Reading a minibinder's interface with a Paramecium COX assembly protein

A phenylalanine stands where a loop runs into a helix on the target, the COX assembly mitochondrial protein from Paramecium. From this aromatic ring, the site extends along helices that mix nonpolar and charged side chains, and reaches a second loop.

The target sequence, possibly one domain of the protein: MQRKQQYENDFKNFKEDSSISIDQMLKQQELAEKQKEICLRNSKTFELFATCMERHEGKIDNFAKYLSIKMLFIEKQALECYKGNTNDREYERCHQRIESQLHDVYNEYYQGLLNL

The starting design, a 64-residue minibinder: MSKKIKKMLREFIKFVEEWSDLIEGKSPVWPDSPPKDRGIKILIKFAERQKQLLINFIKFEAKS

Predicted complex (target, then binder):
């Protein structure tokens, strides 16, 4: 029970520390503006423009669903790793592994958004 | 206010003005294609996502 509370607090902090950076937020804004310009050039009507933008939003939604699925998997692995711990050294090893997984997943997500 | 926040705010204001004109049919881009309810709802969803991105950016700057 004590390890469970420690895990939950540490995992929450890791997610917050591993989340989007300012540079990634600025890049997402740039990509959104570029997509607007592409849809304006390629659309002969308002409804075609809206559909073009919806198609782009759908791709972003798919990446977000993929991230959510991976986050659930990492949470399950974290729980299993922490449950097996018998000492602080093993707890710290789980910590470092989960932190690395979070960094990899967020990096994969943001790199995927750059290639839309 | 940092330079990055000021830039984000100016771009968001410009975005809101351009999208408002498009949704209201004031833009000359498609004079013969008035906005329809389906298309307007799609673009409002996109505008809300852009607003949330700005809110997240301001929250991040407030924490640093």
């Amino acid at each position: 029970m004590q390890r469970k509370q420690q895990y939950e607090n540490d995992f929450k902090n890791f997610k917050e520390d591993s989340s989007i950076s300012i540079d990634q937020m600025l890049k997402q804004q740039e990509l959104a503006e570029k997509q607007k310009e592409i849809c304006l050039r390629n659309s002969k009507t308002f409804e075609l423009f809206a559909t073009c933008m919806e198609r782009h939003e759908g791709k972003i939604d798919n990446f977000a669903k993929y991230l959510s699925i991976k986050m659930l998997f990492i949470e399950k692995q974290a729980l299993e790793c922490y449950k097996g711990n018998t000492n602080d050294r093993e707890y710290e090893r789980c910590h470092q592994r989960i932190e690395s997984q979070l960094h990899d997943v967020y990096n994969e997500y943001y790199q995927g958004l750059l290639n839309l | 206010m940092s330079k990055k926040i000021k830039k984000m705010l100016r771009e968001f204001i410009k975005f809101v003005e351009e999208w408002s004109d498009l949704i209201e049919g004031k833009s000359p881009v498609w004079p013969d294609s008035p906005p329809k309810d389906r298309g307007i709802k799609i673009l409002i969803k996109f505008a809300e996502r852009q607003k949330q991105l700005l809110i997240n950016f301001i929250k991040f700057e407030a924490k640093s």

All structures and binding outcomes here are computed, not measured.

The binder has two helices joined by a loop. That loop and the beginning of the second helix surround the target's phenylalanine, Phe46, while the binder's two ends lie near target Ile22, Met25 and Leu26. Both chains happen to start with a Phe46 and a Lys36. Each step edits the reference, meaning the best design so far, and is ranked against it.

What does Trp30Gln do in the binder's loop? The variant ranks far lower, and the starting design remains the reference. Tryptophan lies against target Leu40, Lys44, Thr45, Phe46 and Phe49 and hydrogen-bonds to the backbone of Ser43. With glutamine, the binder cannot be placed reliably. A flexible polar amide is probably a poor substitute for a broad ring on this largely nonpolar patch.

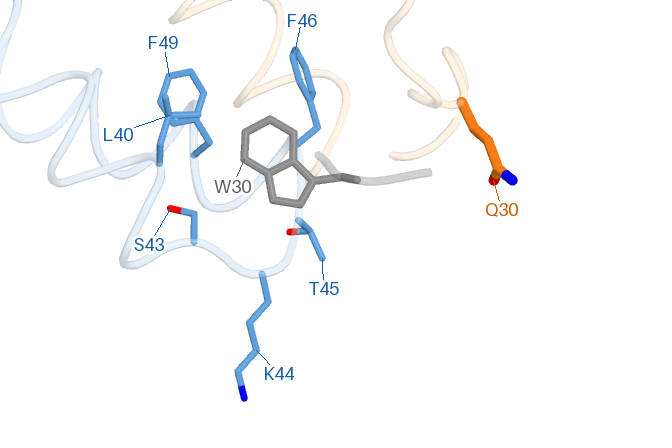
Trp30Gln, laid onto the reference pose, with the old side chain gray, the new one orange, and target Leu40, Ser43, Lys44, Thr45, Phe46 and Phe49 blue. Throughout, dashed lines are the polar contacts of just the one model drawn; the description keeps to bonds found in a majority of the models.

How does Asn56Tyr, late in the binder's second helix, fare? It ranks lower and is dropped. The asparagine only grazes target Met25, and the tyrosine variant has no dependable modelled position. The ring may be too bulky here, but so slight an original contact leaves the cause open.

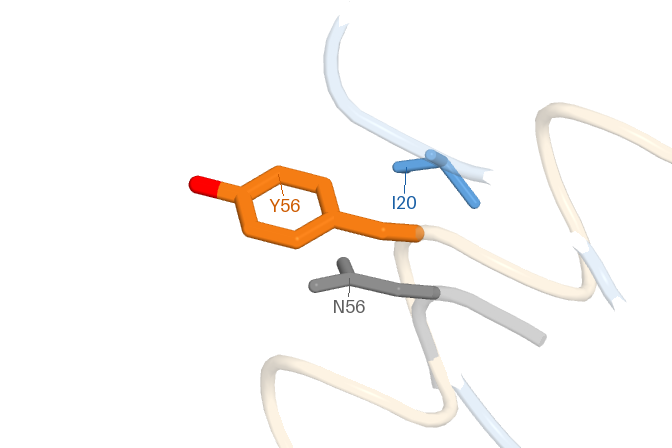
Asn56Tyr beside target Ile20.

What follows from Ser33Thr in the binder's loop? The design ranks lower, so serine stays. It rests on target Thr45 and hydrogen-bonds to the backbone of target Phe46. Threonine also has a hydroxyl, yet the variant's placement is uncertain. Its extra methyl group may crowd this close approach or turn the hydroxyl away from its partner.

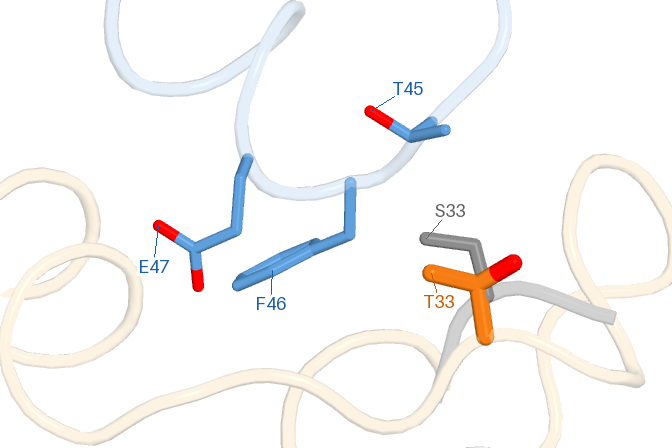
Ser33Thr with target Thr45, Phe46 and Glu47.

Where does Gly39Ala, early in the binder's second helix, rank? Lower than the reference, which keeps its glycine. The backbone at this position hydrogen-bonds to target Glu47, whereas the alanine variant yields no trustworthy arrangement of the chains. Glycine likely lets the helix approach the target so closely that even a methyl group is hard to fit.

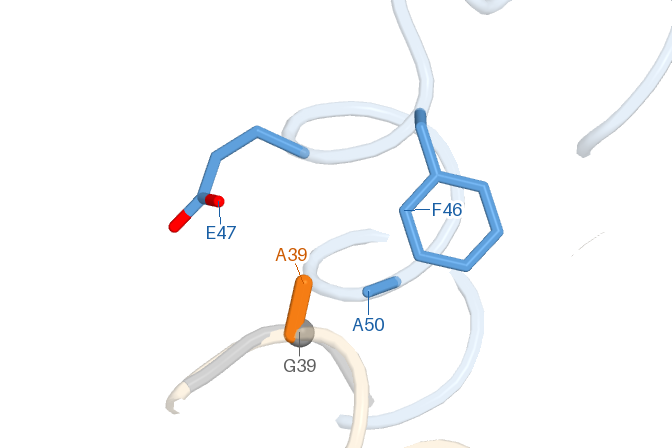
Gly39Ala near target Phe46, Glu47 and Ala50.

What is the effect of Phe57Ala, toward the end of the same helix? This design ranks far higher and becomes the reference. Phenylalanine touches target Ile22 and Met25, while alanine keeps only Met25. Contacts appear on the binder's first helix, however: Lys7 meets target Leu26 and forms a salt bridge with Glu30, and binder Glu18 settles against target Lys36. The large ring may have kept the binder from seating well, so a side chain that touches the target is not necessarily helping.

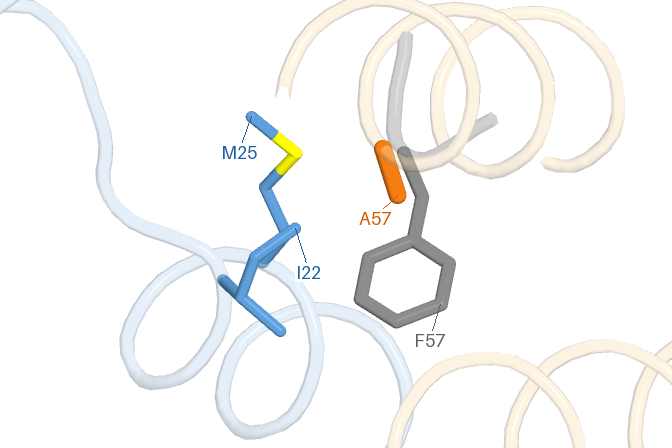
Phe57Ala with target Ile22 and Met25.

With Ala57 in place, how does the binder respond to Phe60Lys? It ranks higher, and the edit is carried forward. The phenylalanine lies against target Ser21, Ile22 and Met25. Lysine runs along target Ile20, Ser21 and Ile22, hydrogen-bonding to the Ser19 side chain and the backbones of Ser19 and Ile20. Elsewhere, binder Lys4 gains packing against target Asp23, and binder Glu18 loses its packing against target Lys36. Lysine plausibly suits this target loop because its carbon chain can pack while its amino group reaches exposed oxygens.

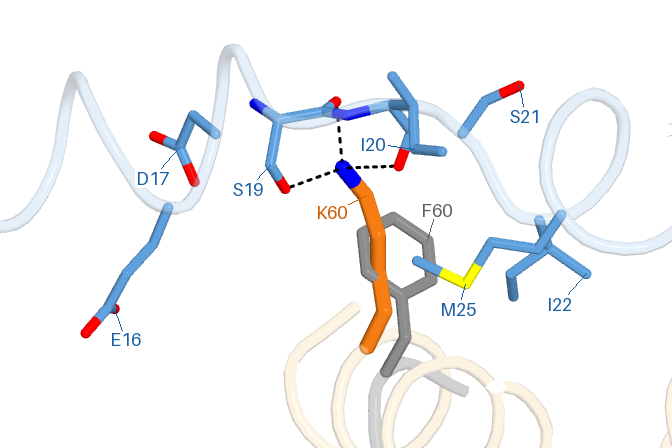
Phe60Lys among target Glu16, Asp17, Ser19, Ile20, Ser21, Ile22 and Met25.

What happens with Gly39Trp/Gln50Leu, both in the binder's second helix? The pair ranks far lower, and neither edit is kept. In the reference, Gly39 makes its backbone hydrogen bond to target Glu47, and Gln50 only brushes target Gln29, Ala32 and Glu57. The variant cannot be positioned with confidence. Crowding by tryptophan would agree with the alanine result at position 39, although the leucine's share cannot be separated out.

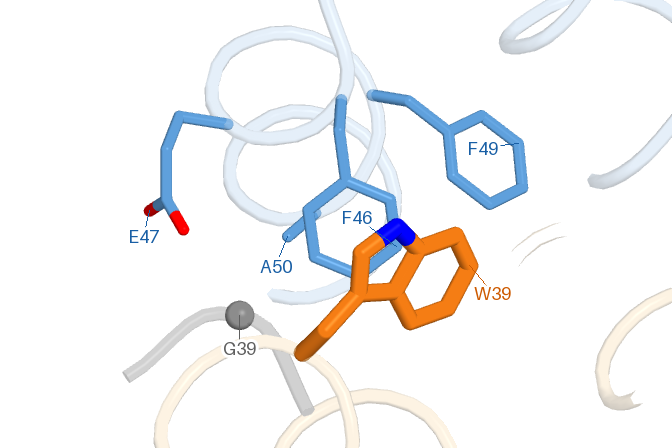
Gly39Trp, laid onto the reference pose, with target Phe46, Glu47, Phe49 and Ala50.

Does Leu22Ile, in the binder's first helix, move the ranking? It stays about level, and leucine is retained. Leucine touches target Phe49, whereas isoleucine touches target Phe46. Binder Gly39 loses its hydrogen bond to target Glu47, and binder Leu43 loses contact with target Ala50. Either isomer seems able to cover part of the aromatic patch, and those losses carry no evident net cost.

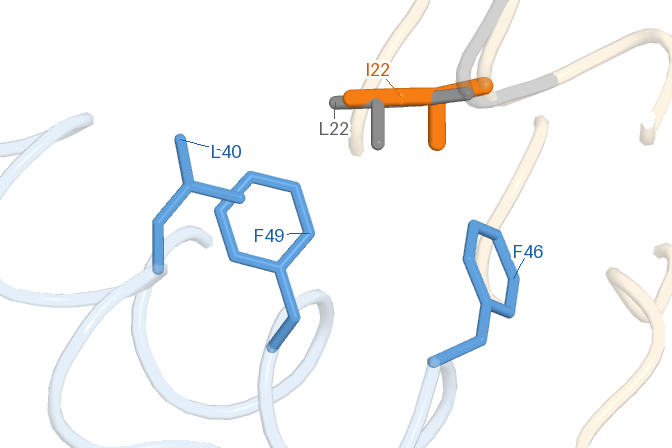
Leu22Ile with target Leu40, Phe46 and Phe49.

How does Lys36Thr in the binder's loop compare? It ranks about the same, leaving the reference as it is. Lysine leans on target Glu47, and threonine hydrogen-bonds to it instead. Binder Ile42 gains contact with target Met53, while binder Gly39, Ile40 and Leu43 lose their links to target Glu47, Phe46 and Ala50, respectively. The gains and losses may roughly cancel.

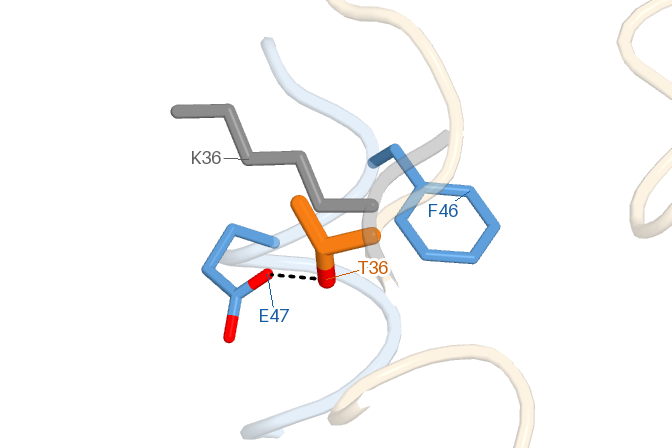
Lys36Thr beside target Phe46 and Glu47.

What comes of Lys45Tyr/Phe46Val, midway along the binder's second helix? Together they rank higher, and both enter the reference. At position 45, a salt bridge with target Asp61 gives way to a hydrogen bond with the same residue, and the tyrosine also lies against target Glu57. At position 46, valine keeps the contacts with target Met53 and Glu57 but no longer reaches Ala32. Shifting aromatic bulk along the helix may improve the fit, though neither edit can be credited alone.

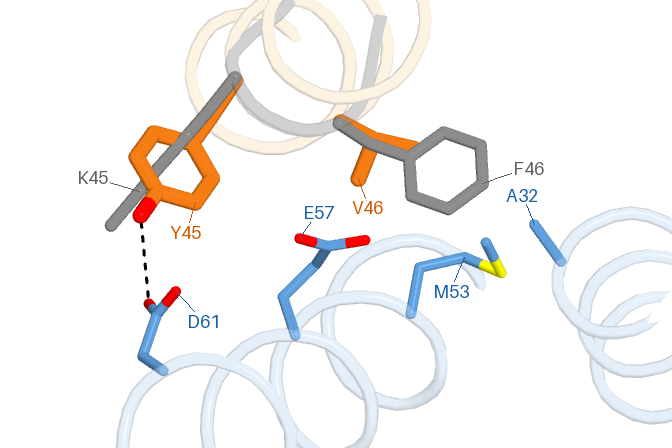
Lys45Tyr/Phe46Val with target Ala32, Met53, Glu57 and Asp61.

Where does Ile40Ser, near the start of that helix, leave the design? Far lower in rank, so isoleucine stays. It packs against target Phe46, whereas serine makes no lasting contact with the target. The binder shifts: its Lys4 loses packing against target Asp23, and its Lys36 and Gly39 lose their contacts with target Glu47. Such widespread changes suggest that the nonpolar side chain helps set the binder's orientation, perhaps by supporting its own fold as well.

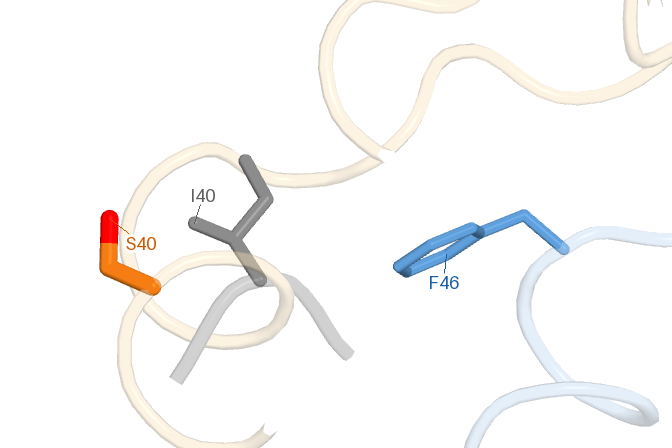
Ile40Ser beside target Phe46.

What about Glu18Asp/Lys36Tyr, in the binder's first helix and loop? The ranking is essentially unchanged, and the pair is set aside. Aspartate keeps the salt bridge with target Lys36, losing the packing there but also the close approach to the like-charged target Glu33. Tyrosine touches target Phe46 as well as Glu47. Meanwhile, binder Arg38 loses its salt bridge to target Glu47 and its hydrogen bond to Thr51, and the backbone bond from binder Gly39 disappears. Opposing effects could be hidden in this tie.

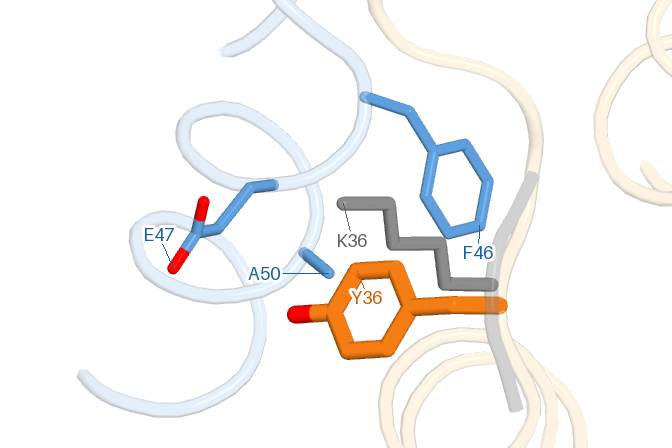
Lys36Tyr with target Phe46, Glu47 and Ala50.

How does Met8Ile, in the binder's first helix, turn out? It ranks alongside the reference, which keeps methionine. Isoleucine preserves the packing against target Leu26 and Gln29 and the backbone hydrogen bond to Gln29, but does not reach Met25. Binder Lys36 gains a backbone hydrogen bond to target Glu47, and binder Lys60 trades packing against target Ile20 and Ser21 for a bond to the Asp17 backbone. A shorter nonpolar side chain appears sufficient here.

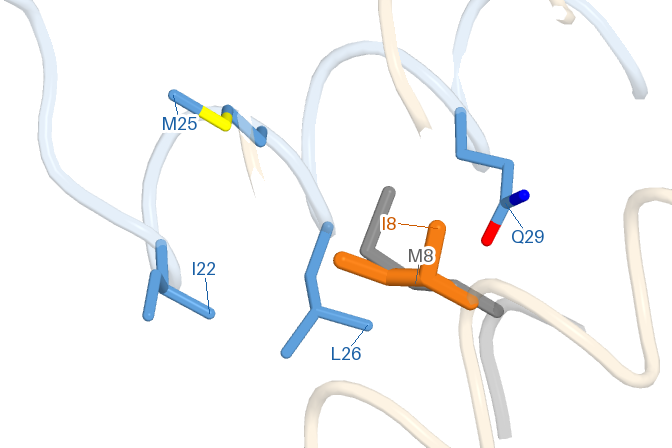
Met8Ile with target Ile22, Met25, Leu26 and Gln29.

Back in the binder's loop, what does Trp30Phe do? The two designs rank about equally, and tryptophan remains. Phenylalanine covers the same target residues, Leu40, Lys44, Thr45, Phe46 and Phe49, without the hydrogen bond to the Ser43 backbone. Set beside the large drop with glutamine, this suggests that aromatic packing is what matters at this position and that the hydrogen bond is dispensable.

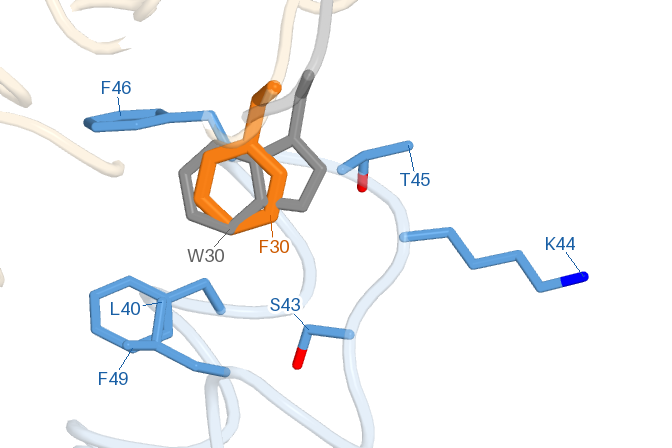
Trp30Phe with target Leu40, Ser43, Lys44, Thr45, Phe46 and Phe49.

What is the result of Glu11His/Val46Arg, one edit in each binder helix? The combination ranks lower and is discarded. Histidine keeps glutamate's contact with target Gln29 and adds a hydrogen bond to it. Arginine keeps valine's contacts with target Met53 and Glu57, adds a salt bridge to Glu57, and reaches Ala32, bonding to its backbone. These added contacts do not explain the drop. Confining a long, charged side chain beside methionine might cost more than it returns, but either edit could be responsible.

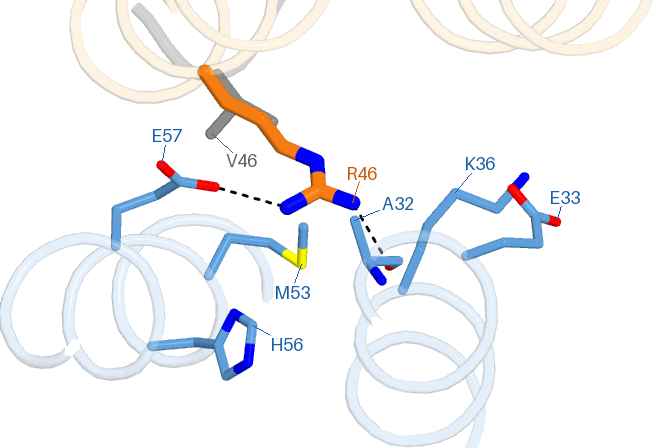
Val46Arg among target Ala32, Glu33, Lys36, Met53, His56 and Glu57.

How does the binder's loop take Lys36Ser? Its rank hardly moves, and the reference stands. Like threonine, serine replaces lysine's packing against target Glu47 with a hydrogen bond. Binder Gly39 loses its bond to that glutamate, and binder Ile40 loses contact with target Phe46. Position 36 thus seems tolerant, and the earlier drop with Ile40Ser probably reflects more than the missing contact with the target's ring.

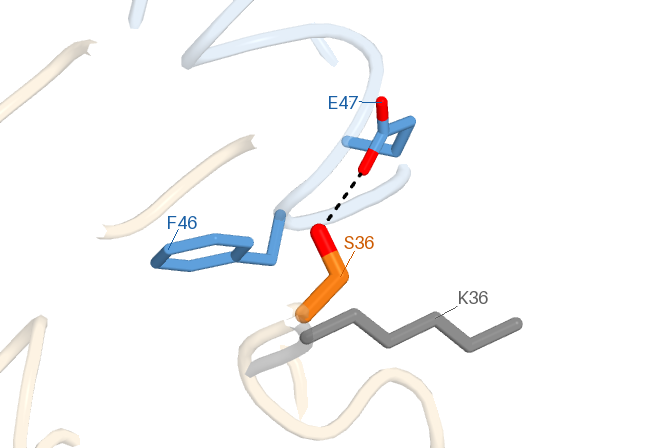
Lys36Ser beside target Phe46 and Glu47.

Where does Ile42Val, in the binder's second helix, place the design? About even with the reference, so the edit is not adopted. Valine is one carbon smaller but touches the same target residues, Ala50 and Glu54. Isoleucine's extra carbon apparently adds little here.

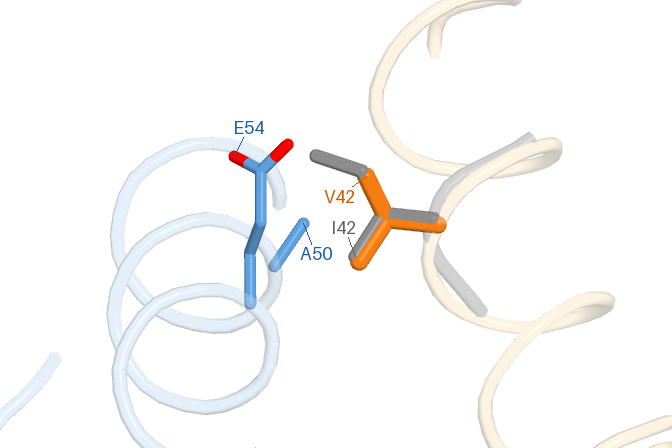
Ile42Val with target Ala50 and Glu54.

The best design overall carries Lys45Tyr/Phe46Val/Phe57Ala/Phe60Lys. It ranks far higher than the start, and its interface is predicted with confidence.

Its sequence: MSKKIKKMLREFIKFVEEWSDLIEGKSPVWPDSPPKDRGIKILIYVAERQKQLLINAIKKEAKS

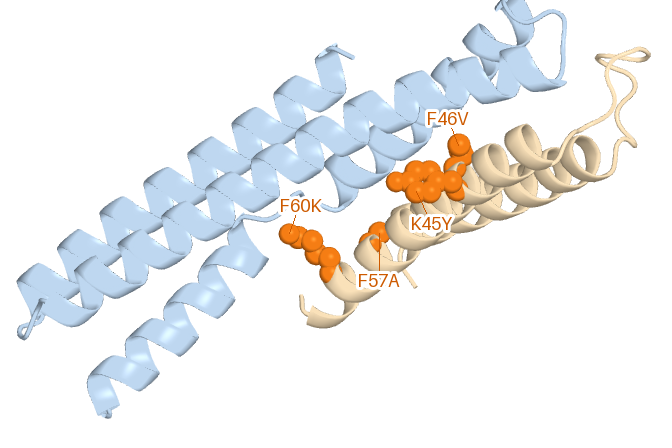
The whole final complex, with the target pale blue, the binder pale orange and the side chains that differ from the start as orange spheres.

The predictions favor a binder that surrounds target Phe46 and Phe49 with nonpolar side chains. That means an aromatic ring at binder position 30, either tryptophan or phenylalanine, and isoleucine rather than serine at 40, with the small Ser33 and Gly39 where the chains come close. Binder Trp19 and Leu43 also cover this patch, and binder Arg38 and Arg49 pair with nearby target glutamates, although no edit tests these residues.

Farther along the binder's second helix, the predictions favor Tyr45 with Val46 against target Met53, Glu57 and Asp61, a small alanine at binder position 57 beside target Met25, and lysine at binder position 60 to hydrogen-bond with the target loop around Ser19. Binder positions 8, 22 and 42 accept similar nonpolar residues, and 36 accepts quite varied ones. The edits to avoid are polar replacements at binder positions 30 and 40, added bulk at 33, 39 and 56, and the Glu11His/Val46Arg pair, whose extra contacts do not bring better predicted binding.